# Side-chain substitutions in a minibinder against a secreted Actinomyces protein

A binder at this site must cover a hydrophobic surface while accommodating the acidic, basic and amide side chains that surround and interrupt it. The surface, formed by helices and adjoining loops, belongs to a secreted protein from Actinomyces, and the sequence used may represent one domain. The binder is a 66-residue protein with three helices.

Target sequence: MSLTLPPSVLLALWLPSPSSRGAAVVEGQDGAHTVEDPTINDSDDSDGSGDPDDPLPLSAWMARVGRPTRVTAVLPAPADPIPGLPLALEAGEAVIHESGPGLRRLLVPSPSGTSMVWRVSALPTAAPPFDASQARREVHRATQEAIEALIELDLARERPDLADALNDLITAVIDPRILPPAVDPRRVELLERSARLLGICELALADDGAAATALQARRRAEVLRPLAAVARRGVSAATERWAPTSGAAG

Starting binder sequence: LSEEEAKELLKEFYRIKREIREAYREGDDELFEEKMREFDEYREYMSEKMSFRGFLIGYDHADDDD

Folding the sequences together gives this model.
Amino acid sequence: MSLTLPPSVLLALWLPSPSSRGAAVVEGQDGAHTVEDPTINDSDDSDGSGDPDDPLPLSAWMARVGRPTRVTAVLPAPADPIPGLPLALEAGEAVIHESGPGLRRLLVPSPSGTSMVWRVSALPTAAPPFDASQARREVHRATQEAIEALIELDLARERPDLADALNDLITAVIDPRILPPAVDPRRVELLERSARLLGICELALADDGAAATALQARRRAEVLRPLAAVARRGVSAATERWAPTSGAAG
Amino acid sequence: LSEEEAKELLKEFYRIKREIREAYREGDDELFEEKMREFDEYREYMSEKMSFRGFLIGYDHADDDD
């Protein structure tokens, strides 16, 4: 069983090495993705197309904008929002893409039939960088706290079906075929651990009240919701990439 | 199932995971598919040997060795 990654996470991973293979990985089981990017159409065509939101195939958009100077995926949630990103909160995910001096884009996925439309908007405020080392330490500690909490709450005894789903999730891995070949193994491990922890927390939080009491449900949420927030930051930290400066090999 | 036994089971899990990645990186498609099947079989074996609590106790300790 393989971990499922949000399309924004996959896109952030492949944007530093844009290719038709990367676009195909992001599209996966969907029909072809398109990008509606008003920031790009006027500069390239001298207004020949005329439509400011003329959509591009995902692979064409990736080639057109080129390698970012910075990219990351973000996973906002109602209990853990990212200020200034309401469309990303509604989708639960987005990509922040920076290219050149001062051009920062927010890409928000929106399902369309069996496919996906990426809606691009300018993003005026810089997001602070993520610290992968700090995220790794926080995710490690949060995993231990999640394990202790799930044991103490005895969730598995009361819900054997939930325990089976958690076991499947705990042993799931990222299929290496969806990763760029040059990705740092330490970032892959952070991504895998963070995505797994997030899945564990979300699955346990989704339990509807068959957990016997409103008090148990509240205690579960008080413990697990902060750990899910740590996991979301871990996912973002794992996807953050910066272009090398001064043309250094990177 | 003891903490040491759970840790040993999970060490084998992580070893197979590394072998899958190595087979893929080397372009050995037959070995990759074989390792993927072995991994799925080992996951089923672990589920029969370990309770959910055993998974949680052993999960983080085996990973720390890497």

All structures are models, and the effect of each change on binding is computed, not measured. Each design is made from and compared with the baseline, the best sequence up to that point. Substituted residues belong to the binder, and the residues they contact belong to the target.

## The central helix around target Asn167 and Thr171

Design 1 combines Arg43→Met/Asp63→His. Arg43, on binder helix 2, lies against target Met1 and hydrogen-bonds to Thr171 and the backbone of Asp168. Asp63, on helix 3, forms a salt bridge with Arg193 but sits near the like-charged Glu189. The design ranks lower, and the baseline stands. The model cannot place this variant reliably, so the loss of polar contacts is only a possible cause, and neither substitution can be singled out.

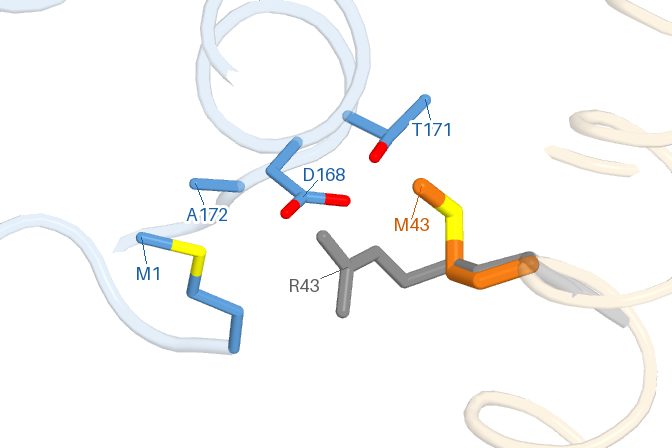
Arg43→Met is laid onto the earlier pose near target Met1, Asp168 and Thr171, with the old side chain gray, the new one orange and target residues blue. These views use one predicted model apiece and draw its polar contacts as dashes; only those that persist from model to model count as bonds in the text.

Design 2 makes Phe52→His on helix 3, where the phenyl ring rests against Ala163, Leu166, Asn167 and Ile170. Predicted binding is improved, and His52 enters the baseline. Histidine trades Ile170 for Ala156 and adds a hydrogen bond to Asn167. A ring that can both pack and hydrogen-bond may suit this partly polar patch, although contacts also shift elsewhere, including a new salt bridge from binder Arg43 to Asp168.

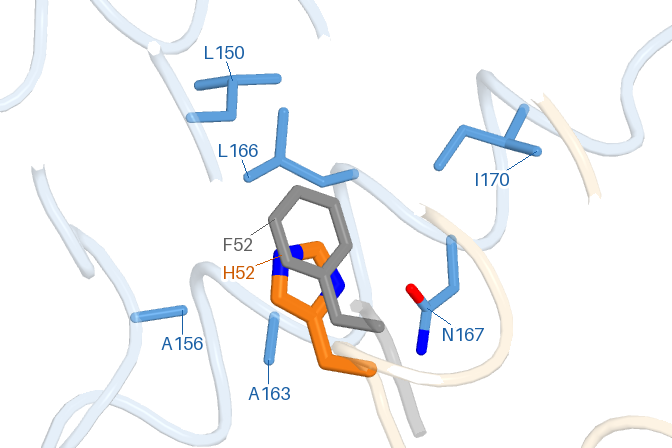
Phe52→His is shown with target Ala156, Ala163, Leu166, Asn167 and Ile170.

In design 3, His52→Asp replaces the ring that contacts Ala156, Ala163, Leu166 and Asn167. The predicted loss is large, so histidine stays. No dependable pose emerges, but a short carboxylate would plausibly cover this patch poorly and be costly to strip of water.

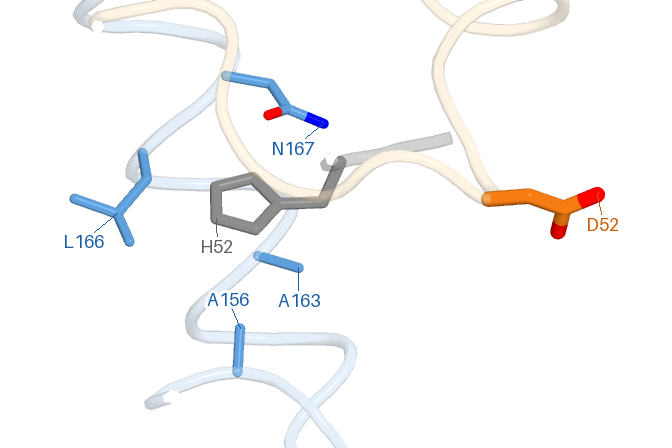
His52→Asp is laid onto the earlier pose beside target Ala156, Ala163, Leu166 and Asn167.

Design 4 introduces Leu10→Met on helix 1, where leucine only grazes Thr171. It ranks higher and becomes the baseline. Methionine makes similarly marginal contact with Ile170, while binder Leu56 loses its contact with that residue. These contacts do not explain the gain.

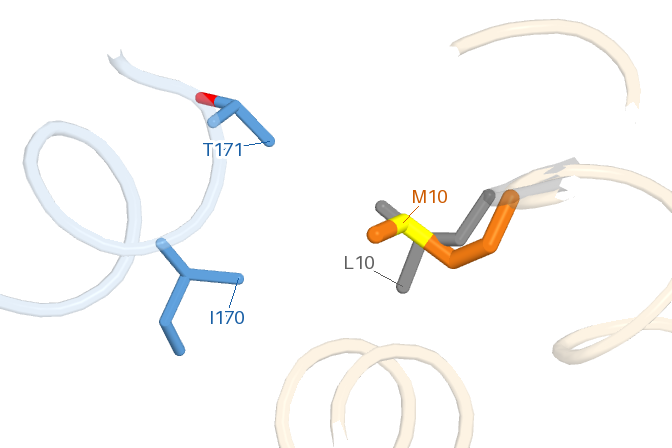
Leu10→Met is shown with target Ile170 and Thr171.

Design 5 carries Phe39→Lys on helix 2, replacing a ring that leans on Val173 in a target loop. The substitution is predicted to be helpful and is kept. Lysine still touches Val173, so an aromatic ring appears unnecessary here. Nearby, binder Arg43 leaves target Met1 and the Thr171 backbone, gaining contact with Asn167 and a salt bridge to Asp164. The benefit may therefore be indirect.

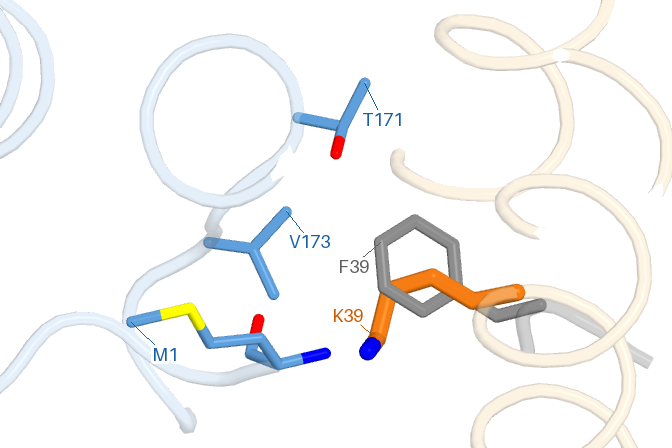
Phe39→Lys is shown with target Met1, Thr171 and Val173.

Design 6 pairs His52→Leu/Phe55→Ala. His52 hydrogen-bonds to Asn167, and Phe55, one helical turn away, covers Asn167, Ile170 and Thr171. Predicted binding is sharply reduced, and neither substitution is kept. Leucine retains contact with Ala156, Ala163 and Leu166 but cannot form the hydrogen bond, while alanine scarcely reaches Asn167. Either the missing bond or the uncovered surface could be responsible.

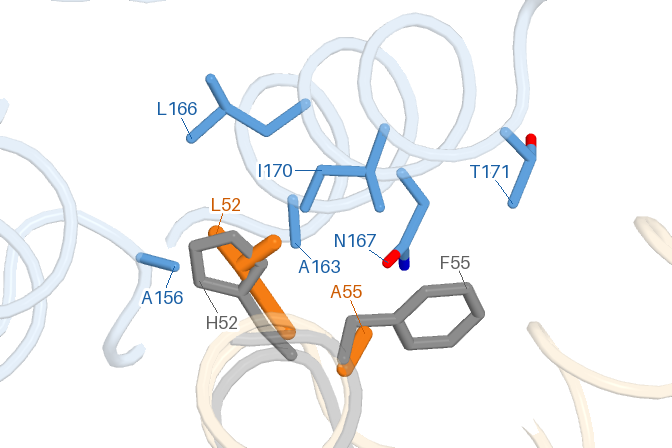
His52→Leu/Phe55→Ala is shown with target Ala163, Leu166, Asn167, Ile170 and Thr171.

Design 7 tests Arg43→Asn/Asp60→Ile. Arg43 now bridges to Asp164 and Asp168 and lies along Asn167 and Thr171, while Asp60 on helix 3 touches Ile147. The design ranks far lower and is set aside. Asparagine keeps only a glancing contact with Thr171, whereas isoleucine meets both Gln144 and Ile147. Removing a long cation from the acidic pair is the likelier cause, although the substitutions are not tested separately.

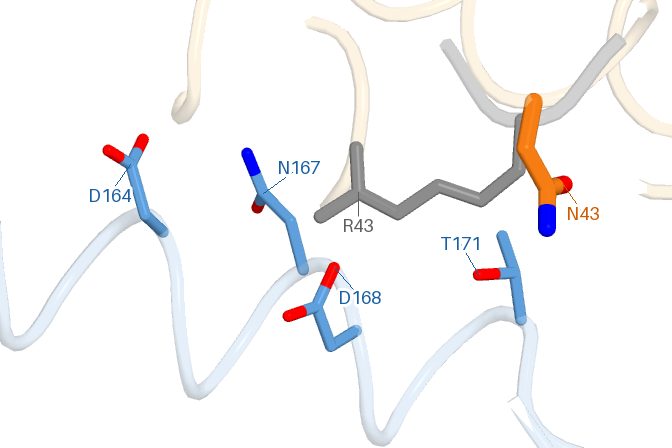
Arg43→Asn is shown with target Asp164, Asn167, Asp168 and Thr171.

## The helices bearing target Ile147 and Arg193

Design 8 makes Asp64→Glu in the binder's terminal loop, where aspartate lightly brushes His140 and Gln144. Predicted binding is essentially unchanged, and Asp64 remains. The longer glutamate hydrogen-bonds to Gln144, but a bond at the rim may offer little advantage over bonding to water.

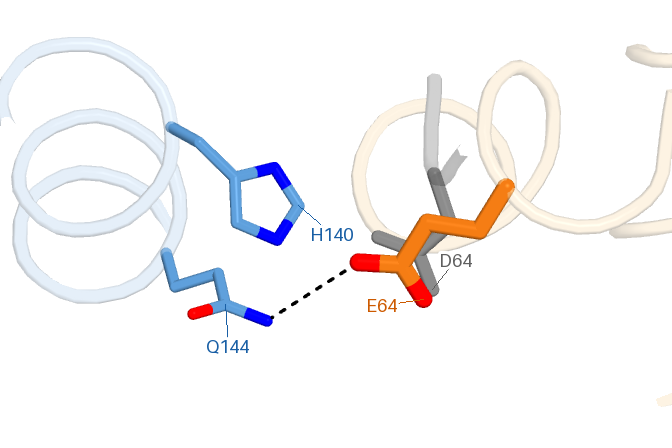
Asp64→Glu is shown with target His140 and Gln144.

Design 9 alters helix 3 with Leu56→Met/Tyr59→Val. Leu56 sits against Leu150, Ile151 and Ile170, and Tyr59 spans Thr143, Ile147, Ile170, Arg196 and Ile200. By the model, this variant is much less likely to bind, and it is dropped. Methionine preserves the leucine contacts and adds Ile147, but valine reaches only Ile147 and Ile170. Lost packing at position 59, perhaps compounded by valine's low helix propensity, is a reasonable explanation, though Met56 may contribute.

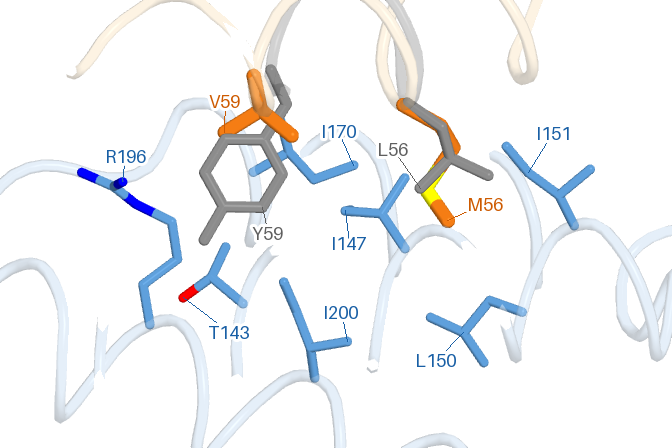
Leu56→Met/Tyr59→Val is shown with target Thr143, Ile147, Ile151, Ile170, Arg196 and Ile200.

Design 10, Asp60→Lys/Asp63→Phe, replaces one carboxylate beside Ile147 and another paired with Arg193. The result is a predicted gain, and both substitutions are carried forward. Lys60 keeps the Ile147 contact and forms a salt bridge with Glu148, while Phe63 lies against Arg193 without the former charge pairing. Binder Tyr14 also gains a hydrogen bond to the Ile170 backbone, although binder Arg43 loses its bridge to Asp164. The new contacts, or less negative charge near target Glu148 and Glu189, could account for the gain.

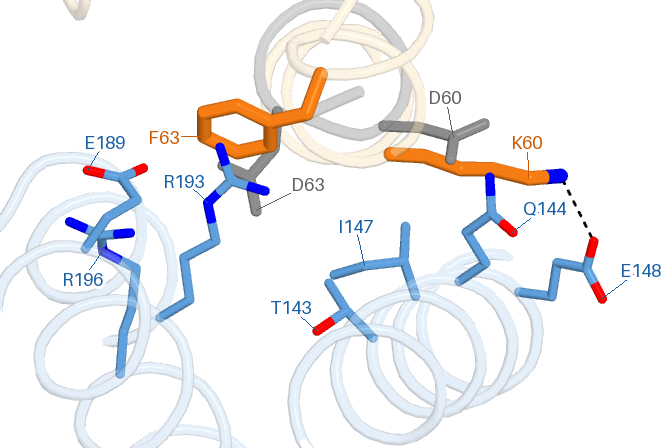
Asp60→Lys/Asp63→Phe is shown with target Ile147, Glu148, Glu189 and Arg193.

## The edge around target Val173 and Pro176

Design 11 places Lys17→Ala/Ile20→Met on helix 1. Lys17 touches Val173 and forms salt bridges with Glu189 and Glu192, while Ile20 just reaches Pro176. The pair ranks higher and joins the baseline. Alanine keeps the Val173 contact, and methionine skims Val173, Ile174 and Pro176. The binder's Arg21 now meets Pro176 and hydrogen-bonds to the Ile174 backbone. The substitutions may together let this arginine settle against the loop, offsetting the lost salt bridges.

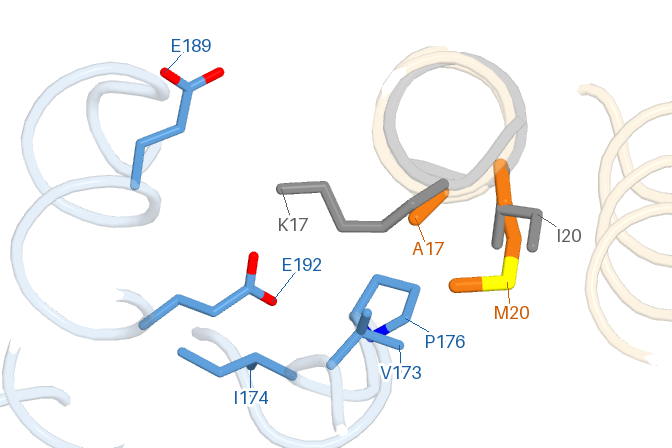
Lys17→Ala/Ile20→Met is shown with target Val173, Ile174, Pro176, Glu189 and Glu192.

Design 12 combines Tyr24→Phe/Lys60→Leu. Tyr24, on helix 1, rests on Pro176 and Arg177 and hydrogen-bonds to the target's Arg21. Lys60 contacts Gln144 and Ile147 and pairs with Glu148. The combination is predicted to be harmless but brings no gain, so the baseline holds. Both new residues preserve the packing while losing the polar interaction, which suggests that neither the hydroxyl nor the charge is essential.

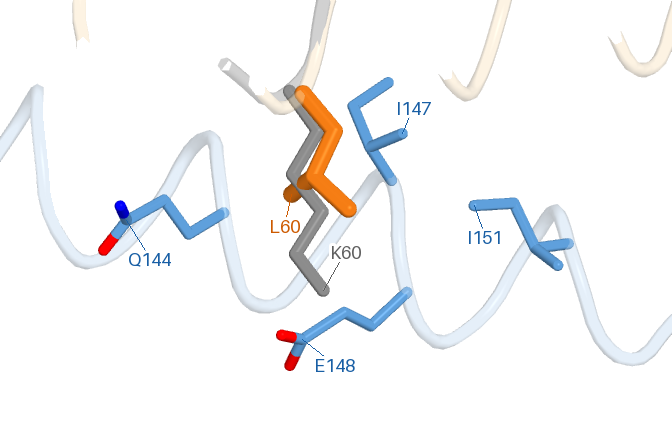
Lys60→Leu is shown with target Gln144, Ile147, Glu148 and Ile151.

## The contact face of binder helix 3

Design 13 makes His52→Phe, restoring the starting residue where histidine touches Leu166 and hydrogen-bonds to Asn167 and the Ala163 backbone. It ranks about level with the baseline, which keeps His52. Phenylalanine forfeits the bonds but extends its packing to Leu155 and Ala156. The earlier advantage of histidine thus seems to depend on the surrounding sequence, and broader packing may compensate here.

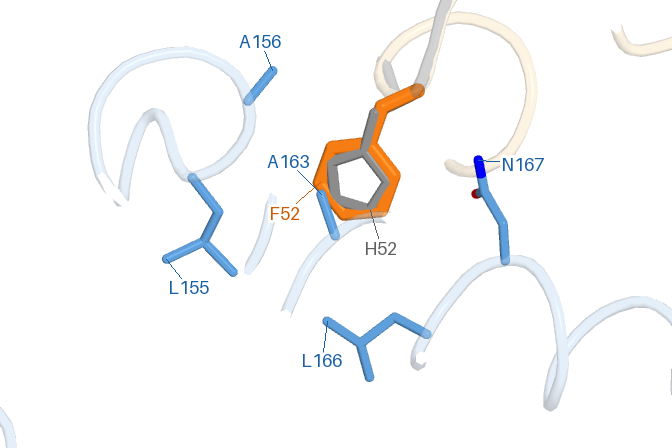
His52→Phe is shown with target Leu155, Ala156, Ala163, Leu166 and Asn167.

Design 14 carries Phe55→Met/Ala62→Val. Phe55 lies over Asn167 and Thr171, and Ala62 has no consistent partner on the target. There is no clear predicted gain or loss, and neither substitution is adopted. Methionine contacts Asn167 and Ile170, while valine likewise finds no steady partner. A long, flexible hydrophobic side chain can apparently stand in for the ring.

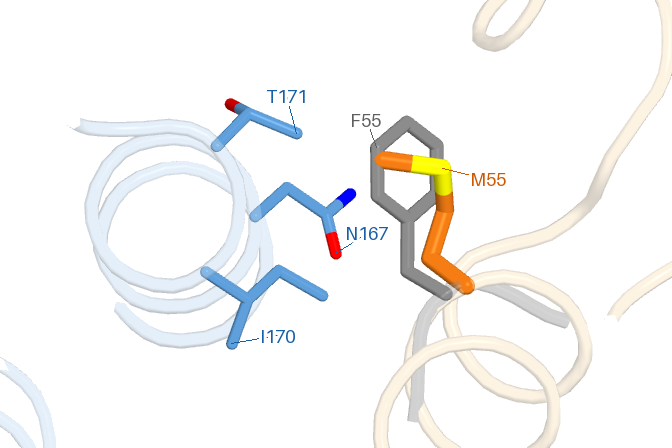
Phe55→Met is shown with target Asn167, Ile170 and Thr171.

In design 15, Phe55→Tyr/Tyr59→Leu changes both the ring over Asn167 and Thr171 and the ring among Thr143, Ile147, Ile170, Arg196 and Ile200. Predicted binding is about the same, leaving the baseline in place. Tyr55 adds Ile170, and Leu59 keeps all of its predecessor's partners except Ile200. Compared with valine in design 9, this suggests that reach matters more than aromaticity at position 59, although each design includes a second substitution.

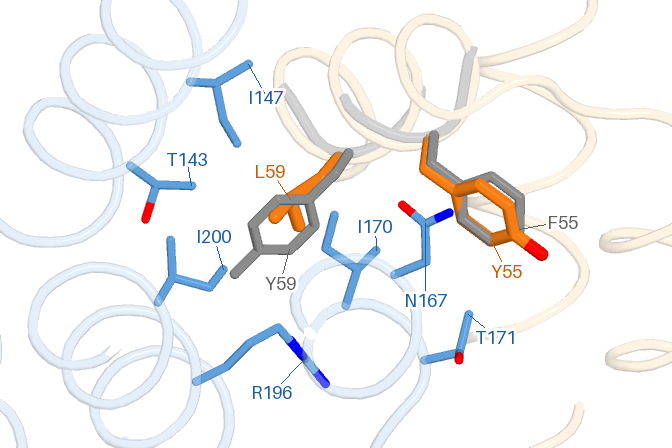
Phe55→Tyr/Tyr59→Leu is shown with target Thr143, Ile147, Asn167, Ile170, Thr171, Arg196 and Ile200.

Design 16 makes Lys60→Gln, replacing the side chain that runs past Gln144 and Ile147 to pair with Glu148. The substitution is predicted to be neutral, and lysine is retained. Glutamine still touches Gln144 and Ile147, and it hydrogen-bonds to Glu148 and the Gln144 backbone. As with leucine, a positive charge appears dispensable here.

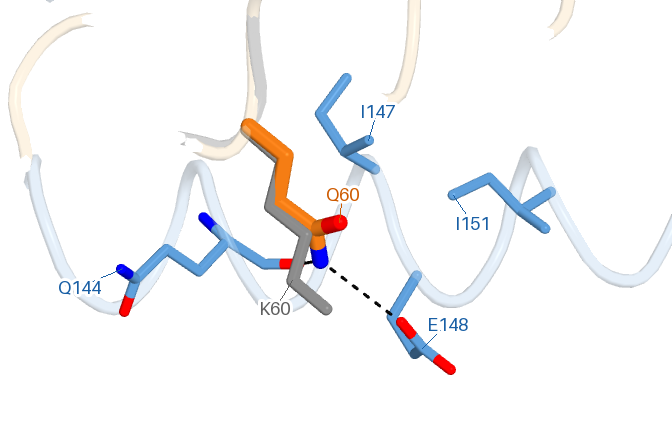
Lys60→Gln is shown with target Gln144, Ile147, Glu148 and Ile151.

## The interface as a whole

The best design overall is design 11, which ranks far higher than the start and has a confidently predicted interface. It carries Leu10→Met/Lys17→Ala/Ile20→Met/Phe39→Lys/Phe52→His/Asp60→Lys/Asp63→Phe.

Final binder sequence: LSEEEAKELMKEFYRIAREMREAYREGDDELFEEKMREKDEYREYMSEKMSHRGFLIGYKHAFDDD

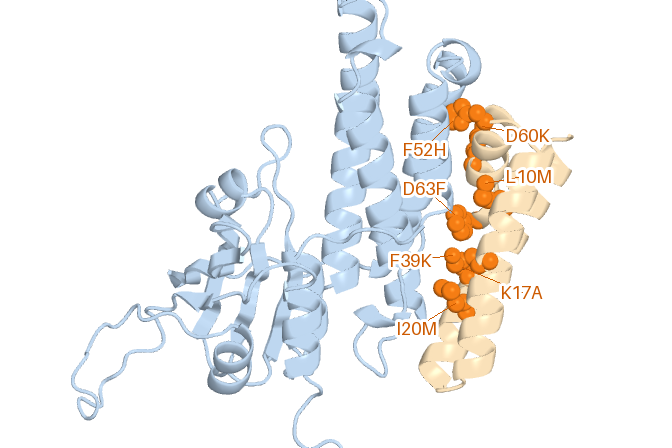
The final complex is shown with the target pale blue, the binder pale orange and side chains that differ from the start as orange spheres.

The predictions favor a binder whose helix 3 lays substantial side chains across target Ile147, Ile151, Asn167 and Ile170. Position 52 suits a ring, either histidine or, in the final sequence, phenylalanine. Alongside Leu56, position 55 accepts phenylalanine, tyrosine or methionine, and position 59 accepts tyrosine or leucine. Lysine, glutamine and leucine serve similarly at 60 when phenylalanine occupies 63.

On helix 2, the model favors arginine at 43, facing target Asp168 and Thr171, and lysine over phenylalanine at 39. On helix 1, it prefers Met10 and the Ala17/Met20 pair, with binder Arg21 reaching the target loop and binder Tyr24 joining Phe32 of helix 2 over target Pro176.

The clearest choice to avoid is aspartate at 52. Short side chains at 43, 55 and 59 also accompany large predicted losses, although that evidence comes from paired substitutions.